# Side-chain recognition between an antibody Fv and glutathione S-transferase

Target, glutathione S-transferase: MSIIFHITRCEQWENAKLEGVYRGDTLDSEGFVHCSTSKQIVKVANTLFRSQKGLVLLSIETGRVQSEIRYEGAEGSELYPHIYGPLNINAVVKVIDFEPAKNGMFVPPKGIRQSRHKPPCSGRGH

Starting Fv, with the heavy chain (HC) and light chain (LC) each numbered sequentially: VH: QVQLVQSGAEVKKPGASVKVSCKASGYTFTNYGLHWVRQAPGQGLEWMGYILPRLGITKYHQNFKDRVTMTRDTSISTAYMELSRLRSDDTAVYYCARVKRPKFGGIVIAYWGQGTTVTVSS VL: DIVMSQSPSSLSASVGDRVTITCKSSQSVLSEENNVYVLAWYQQKPGKSPKLLIYWASSRASGVPDRFSGSGSGTDFTLTISSLQPEDFATYYCQQSHSTYTFGQGTKLEIK

A model of the two together, with the target as the first chain:
Amino acid sequence: MSIIFHITRCEQWENAKLEGVYRGDTLDSEGFVHCSTSKQIVKVANTLFRSQKGLVLLSIETGRVQSEIRYEGAEGSELYPHIYGPLNINAVVKVIDFEPAKNGMFVPPKGIRQSRHKPPCSGRGH
Amino acid sequence: QVQLVQSGAEVKKPGASVKVSCKASGYTFTNYGLHWVRQAPGQGLEWMGYILPRLGITKYHQNFKDRVTMTRDTSISTAYMELSRLRSDDTAVYYCARVKRPKFGGIVIAYWGQGTTVTVSS
Amino acid sequence: DIVMSQSPSSLSASVGDRVTITCKSSQSVLSEENNVYVLAWYQQKPGKSPKLLIYWASSRASGVPDRFSGSGSGTDFTLTISSLQPEDFATYYCQQSHSTYTFGQGTKLEIK
């Protein structure tokens, strides 16, 4: 059983919990949800989300995901996990606030490989 | 190399249907979405929808939702677009197009078929 | 649908000229999950299929010459050709893929 990761906004995760599924904006436009392995997630964050606040990191247990997961990428490049359909929220086993350091860069969060978590999105104004 | 080869030109009467084929080669057919885009004479490009070939998942633009059907046959790497209840303003060149997968971020429409001219005249 | 408005509708220019084409969207085309502007530019010559030039507002597609560049953010985007070549006379389209997929109406670039 492996863990893959997805970065999203706190507001999107809160809405997904109410709906029972996570769709994001890419499921309709691209047909899949973008994910990362543990070795990829910090690189993705620093490439796409540098200095962005109000993010959460979803830890997803692949064995619980109902939609098909495919590892895909640009020709000759590293492969990334993609979820081809809605993400059932019971596959998300941990959620943490994912904030950049003072220099705007992300580092591996403590407990990224741990099952324990703390309440995300606890601050108002995210 | 990626190739998308479309079926030949069609002449139709109003009220008929047309089915355009798009045969893919040079890549694994089920790994990439295929989009359909049309262009009326002297006009710009109009997106019609996409199909994800592995599972046959489709999304249609609202303007075509009740008249278009997009299908595929994975055994021959071929996608199809069928447009029913044709009108004269459906006269256009119809393109199939495959997405590319950039290293990061979202997909983009990148590889286009040669186009299929459909003429609808009474 | 997000409306894409290009300007100008047409222009005439000479080989060697610098050309700027603009594209304005009716609302933001920022993909929050990719954190990129999902805005592309295509070139189309008469009787030919469109060709991808620029994606994500500013990333040059493979094989596209350095004289093509894209810029912009929010709702305002620009395609620039720094020194026109004879093969650059064509129609150019911007395209968004944030909510469905919509194209601008096109800009026809003609030889002066």

All structures and outcomes here were predicted rather than measured, and real binding may differ.

## 1. HC Leu52→Asn

HC Leu52→Asn, in CDR-H2, was predicted to weaken binding greatly relative to the starting design, which remained the reference. The leucine had rested against target Gly31 and Tyr84, whereas the variant could not be placed reliably on the target. Asparagine is similar in size but polar, so the site probably favored a nonpolar surface.

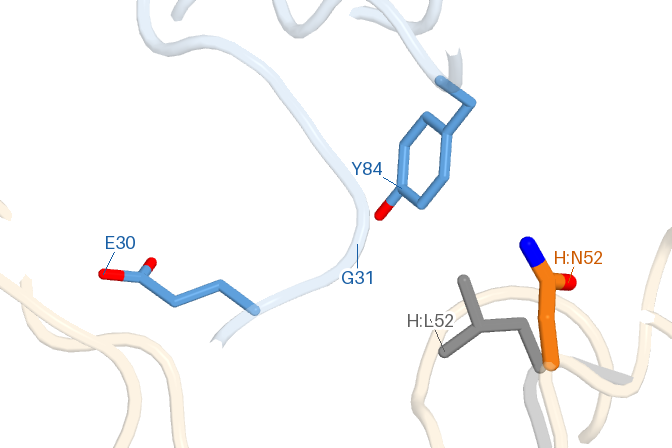
HC Leu52→Asn overlaid on the reference pose, with the old side chain in gray, the new one in orange and target Glu30, Gly31 and Tyr84 in blue. Only one of the repeated predictions is pictured each time, with dashes for its possible hydrogen bonds; the text follows the consensus of the predictions, so the two can differ.

## 2. HC Arg54→His

With HC Arg54→His, predicted affinity was much higher, and the variant became the reference. This CDR-H2 arginine had formed a salt bridge with target Glu68 while lying against the like-charged target Arg70. Histidine stayed against Arg70 and hydrogen-bonded to it and to Glu68. Being mostly neutral, it plausibly relieved repulsion while preserving polar contact. Elsewhere, HC Tyr32 gained a hydrogen bond to the target Glu75 backbone, and HC Asn31 lost its bond to target Arg70.

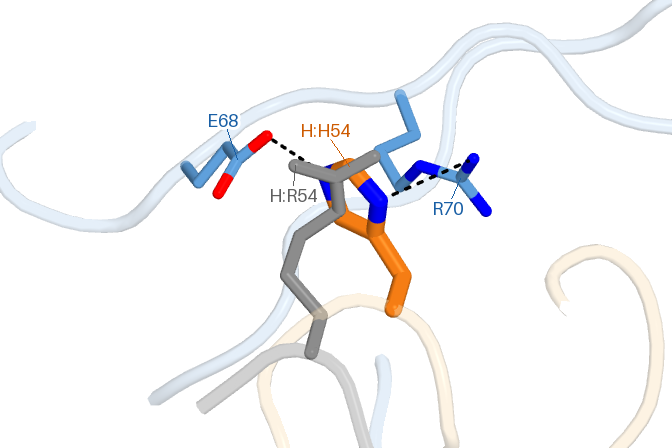
HC Arg54→His beside target Glu68 and Arg70.

## 3. HC Tyr50→Gln + HC Ile57→Met

Predicted affinity fell sharply with HC Tyr50→Gln + HC Ile57→Met, and neither CDR-H2 mutation was kept. The tyrosine had hydrogen-bonded to the backbone of target Asp28, but glutamine only grazed target Ser29. Methionine gave up the isoleucine's marginal contact with target Tyr84. HC Leu55 and HC Lys59 also lost their packing against target Glu68 and Asp28, respectively. Removing the tyrosine may have loosened the loop's fit, although the mutations were not separated.

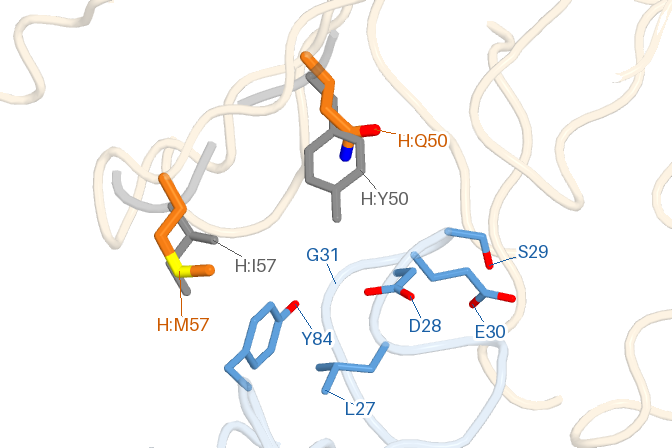
HC Tyr50→Gln + HC Ile57→Met with target Leu27 to Gly31 and Tyr84.

## 4. HC Pro102→Leu + LC Ser99→Gly

HC Pro102→Leu + LC Ser99→Gly was predicted to strengthen binding, and both mutations entered the reference. Neither original residue had touched the target consistently. The CDR-H3 leucine now brushed target Ala74, while the CDR-L3 glycine formed a main-chain hydrogen bond with the backbone of target Ser29. Glycine's flexibility may have allowed this approach, but either mutation could have contributed. HC Asn31 regained its bond to target Arg70, and HC His54 exchanged its hydrogen bonds for contact with target Tyr84.

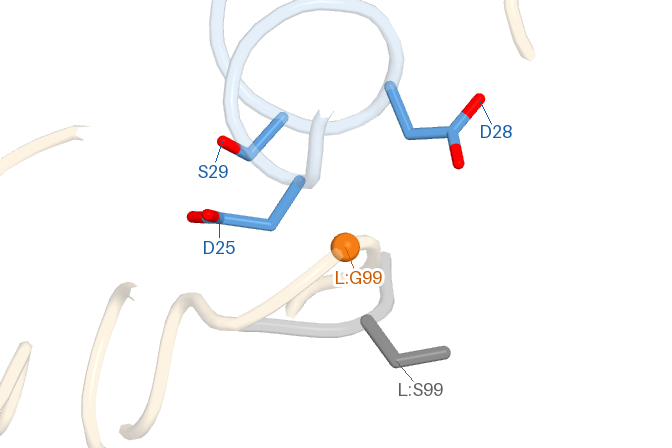
LC Ser99→Gly near target Asp25, Asp28 and Ser29.

## 5. HC Gly106→Glu + HC Ile107→Tyr

The CDR-H3 pair HC Gly106→Glu + HC Ile107→Tyr gave far lower predicted affinity and was dropped. The glycine had lightly touched target Glu30 and His34, and the isoleucine had leaned on that same glutamate. No dependable binding mode emerged for the variant. Added bulk, or a new negative charge beside target Glu30, could have been responsible.

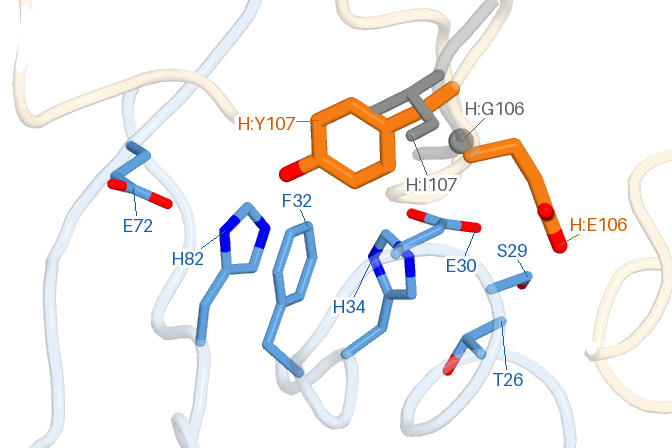
HC Gly106→Glu + HC Ile107→Tyr overlaid on the reference pose, near target Glu30, Phe32 and His34.

## 6. LC Ser31→Tyr

LC Ser31→Tyr was predicted to weaken binding, so the reference stood. In CDR-L1, the serine had hydrogen-bonded to target Asp25. Tyrosine instead lay across target Asp25 and Thr26 and bonded to target Ser29, while a salt bridge between HC Lys59 and target Asp28 disappeared. The ring's extra surface apparently did not compensate for displacing a short, well-placed hydroxyl.

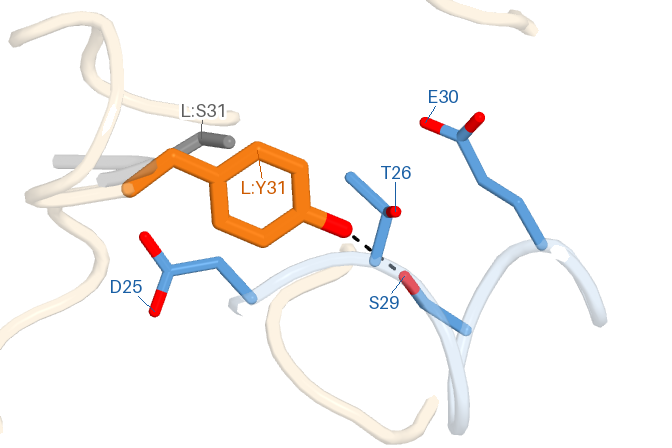
LC Ser31→Tyr with target Asp25, Thr26, Ser29 and Glu30.

## 7. HC Phe104→Gly

For HC Phe104→Gly, predicted affinity was far lower, and the phenylalanine was retained. Its ring had extended from CDR-H3 onto Lys43, Thr47 and Leu48 of a target helix. Without it, the position of the Fv became uncertain. Removing the whole side chain probably left that surface uncovered, and glycine may also have made the loop too mobile.

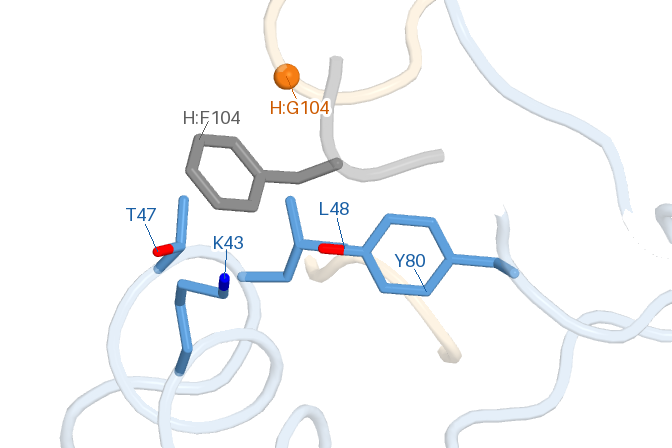
HC Phe104→Gly overlaid on the reference pose, beside target Lys43, Thr47, Leu48 and Tyr80.

## 8. HC Tyr50→Lys + LC Ser31→Asn

HC Tyr50→Lys + LC Ser31→Asn was predicted to weaken binding severely and was set aside. The tyrosine had hydrogen-bonded to the target Asp28 backbone, and the serine to target Asp25. The variant's pose was too uncertain to interpret, and neither mutation could be blamed alone. Lysine might seem suited to this acidic stretch, but hydrogen-bond geometry may have mattered more than complementary charge.

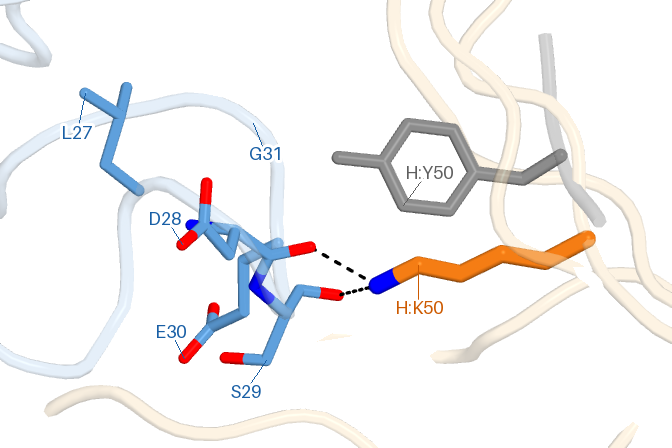
HC Tyr50→Lys alongside target Leu27 to Gly31.

## 9. HC Leu52→Ile

HC Leu52→Ile left predicted affinity essentially unchanged and was not adopted. Isoleucine preserved the contact with target Tyr84 but lost that with target Gly31, while HC Leu55 also settled against the tyrosine. Set beside the asparagine variant, this suggested that hydrophobic character mattered more here than where the side chain branched.

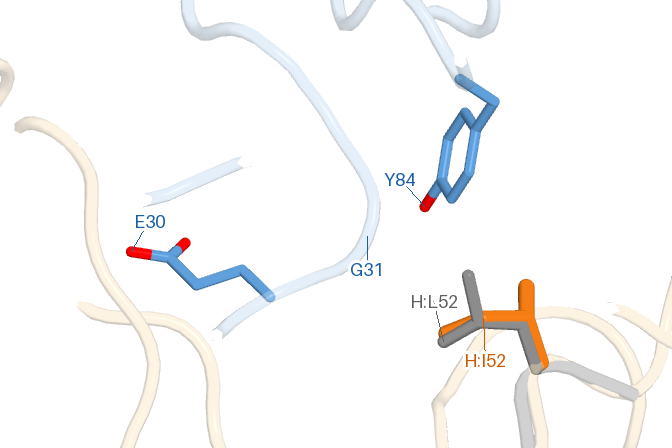
HC Leu52→Ile near target Glu30, Gly31 and Tyr84.

## 10. HC Leu52→Ile + LC Val38→Leu

Predicted affinity was lower with HC Leu52→Ile + LC Val38→Leu, and the reference was kept. Isoleucine again met target Tyr84. The CDR-L1 valine had made no lasting target contact, and leucine only just reached target Asp25. However, LC Glu33 lost its hold on target Tyr22, and HC Lys59 its salt bridge with target Asp28. Because the isoleucine alone had been neutral, the larger LC residue was the likelier cause, perhaps by shifting its loop.

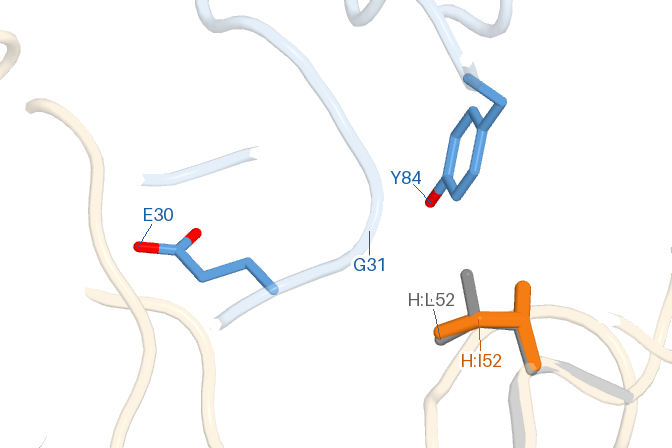
HC Leu52→Ile in the paired variant, with target Glu30, Gly31 and Tyr84.

## 11. LC Glu33→Asp + LC Asn34→Leu

LC Glu33→Asp + LC Asn34→Leu raised predicted affinity, making this CDR-L1 variant the reference. The glutamate had reached out to hydrogen-bond with target His6 and Tyr22. The shorter aspartate bonded instead to the backbone of target Asp25 and Thr26 and to the threonine's side chain, though it remained near the like charge of Asp25. Leucine traded the asparagine's hydrogen bond to target Glu30 for packing against target Thr26 and His34. A closer polar fit, added nonpolar contact or both may have helped.

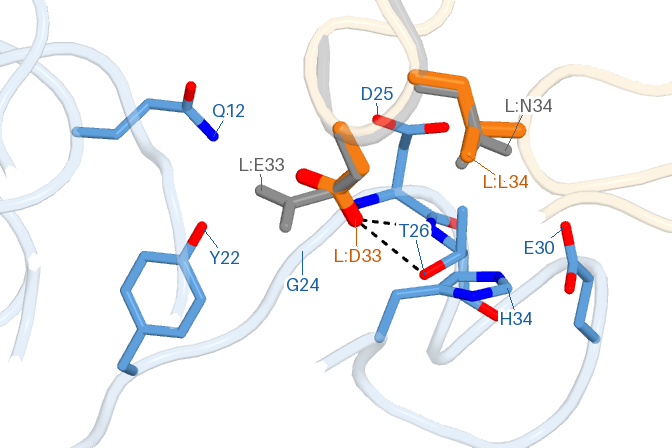
LC Glu33→Asp + LC Asn34→Leu among target Tyr22, Asp25, Thr26, Glu30 and His34.

## 12. LC Ser97→Arg

LC Ser97→Arg made no appreciable difference to predicted binding and was not carried forward. The CDR-L3 serine had skimmed target Ser29, whereas arginine lay against target Glu30 and formed a salt bridge with it. The cost of desolvating the charges and ordering a long side chain may have cancelled the attraction.

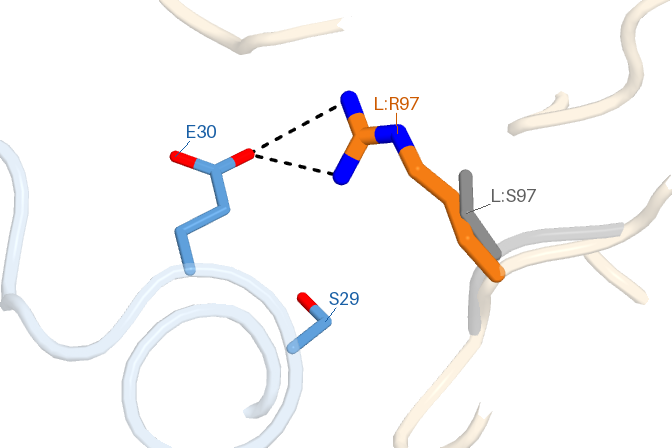
LC Ser97→Arg beside target Ser29 and Glu30.

## 13. HC Gly106→Ala + LC Ser97→Thr

With HC Gly106→Ala + LC Ser97→Thr, predicted affinity stayed about level, leaving the reference in place. Alanine lost the glycine's faint contacts with target Glu30 and His34, and threonine touched target Ser29 as lightly as serine had. HC Tyr50 moved its hydrogen bond from the backbone of target Asp28 to that of Ser29, while HC Lys59 bonded to the Asp28 backbone. The interface seemed to absorb these small additions by rearranging.

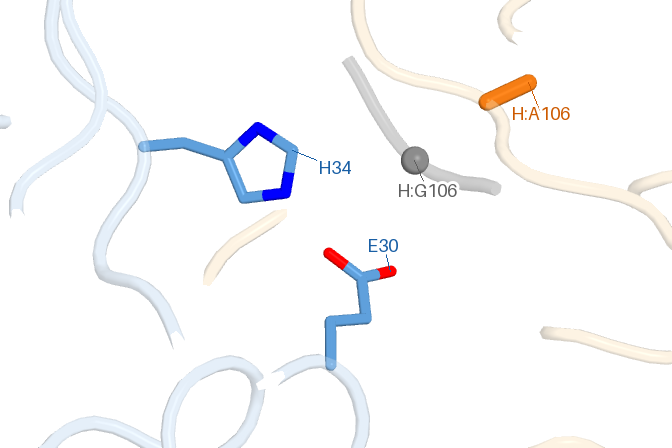
HC Gly106→Ala near target Glu30 and His34.

## 14. HC Phe104→Glu + HC Ile107→Thr

HC Phe104→Glu + HC Ile107→Thr was predicted to bind about as well as the reference, which was retained. Glutamate kept the contact with target Thr47 but not those with target Lys43 and Leu48. Threonine remained against target Glu30 and hydrogen-bonded to it through side chain and backbone. A gain at one position may have offset a loss at the other. In this pairing, at least, an aromatic ring at HC position 104 was dispensable.

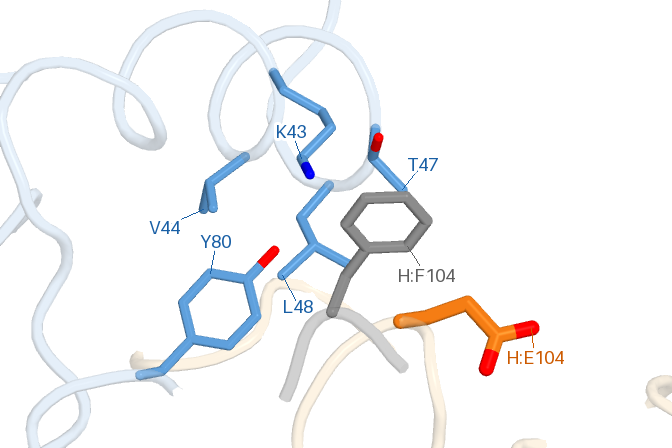
HC Phe104→Glu with target Lys43, Val44, Thr47, Leu48 and Tyr80.

## 15. HC Asn31→Tyr + HC Gly105→His

Little change in predicted affinity followed HC Asn31→Tyr + HC Gly105→His, and neither mutation was kept. In CDR-H1, tyrosine replaced a hydrogen bond to target Arg70 with glancing contact at target Arg70 and Glu72. In CDR-H3, where glycine had scarcely met target His34, histidine bonded to it and nestled against target Val44, Leu48 and Tyr80. HC Phe104 meanwhile lost contact with target Leu48, so gains and losses may have balanced.

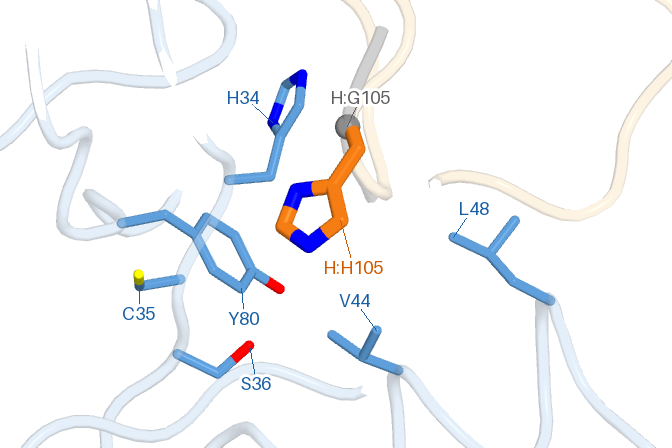
HC Gly105→His among target His34, Val44, Leu48 and Tyr80.

## The resulting design and the target's preferences

The best design overall was variant 11, with a predicted affinity far above that of the start. It carried HC Arg54→His + HC Pro102→Leu + LC Glu33→Asp + LC Asn34→Leu + LC Ser99→Gly.

Final Fv: VH: QVQLVQSGAEVKKPGASVKVSCKASGYTFTNYGLHWVRQAPGQGLEWMGYILPHLGITKYHQNFKDRVTMTRDTSISTAYMELSRLRSDDTAVYYCARVKRLKFGGIVIAYWGQGTTVTVSS VL: DIVMSQSPSSLSASVGDRVTITCKSSQSVLSEDLNVYVLAWYQQKPGKSPKLLIYWASSRASGVPDRFSGSGSGTDFTLTISSLQPEDFATYYCQQSHGTYTFGQGTKLEIK

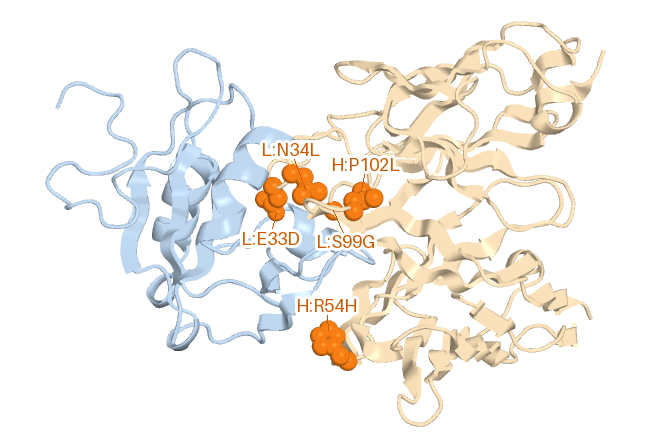
The final complex, with the target in pale blue, the Fv in pale orange and side chains that differ from the start as orange spheres.

Along the acidic target stretch from Asp25 to Glu30, the predictions favored well-placed hydrogen bonds, often to the backbone. These came from tyrosines at HC 50 and LC 101, short polar residues at LC 31 and LC 33, and glycine at LC 99, with LC Leu34 supplying nonpolar contact. Support for LC Asp33, Leu34 and Gly99 came only from paired mutations.

Elsewhere, they favored an aliphatic residue at HC 52 against target Tyr84, histidine over arginine at HC 54 beside target Arg70, and a side chain at HC 104 able to reach the target helix at Thr47. HC Arg101 paired with target Glu72, and LC Asn35 bonded to the target Leu48 backbone, although these, like LC Tyr101, were never varied.

The predictions disfavored asparagine at HC 52, glycine at HC 104 and a bulky ring at LC 31. Paired variants also argued against replacing HC Tyr50, enlarging LC Val38, or combining an acid at HC 106 with a large ring at HC 107. An added salt bridge or broader contact did not by itself ensure higher predicted affinity.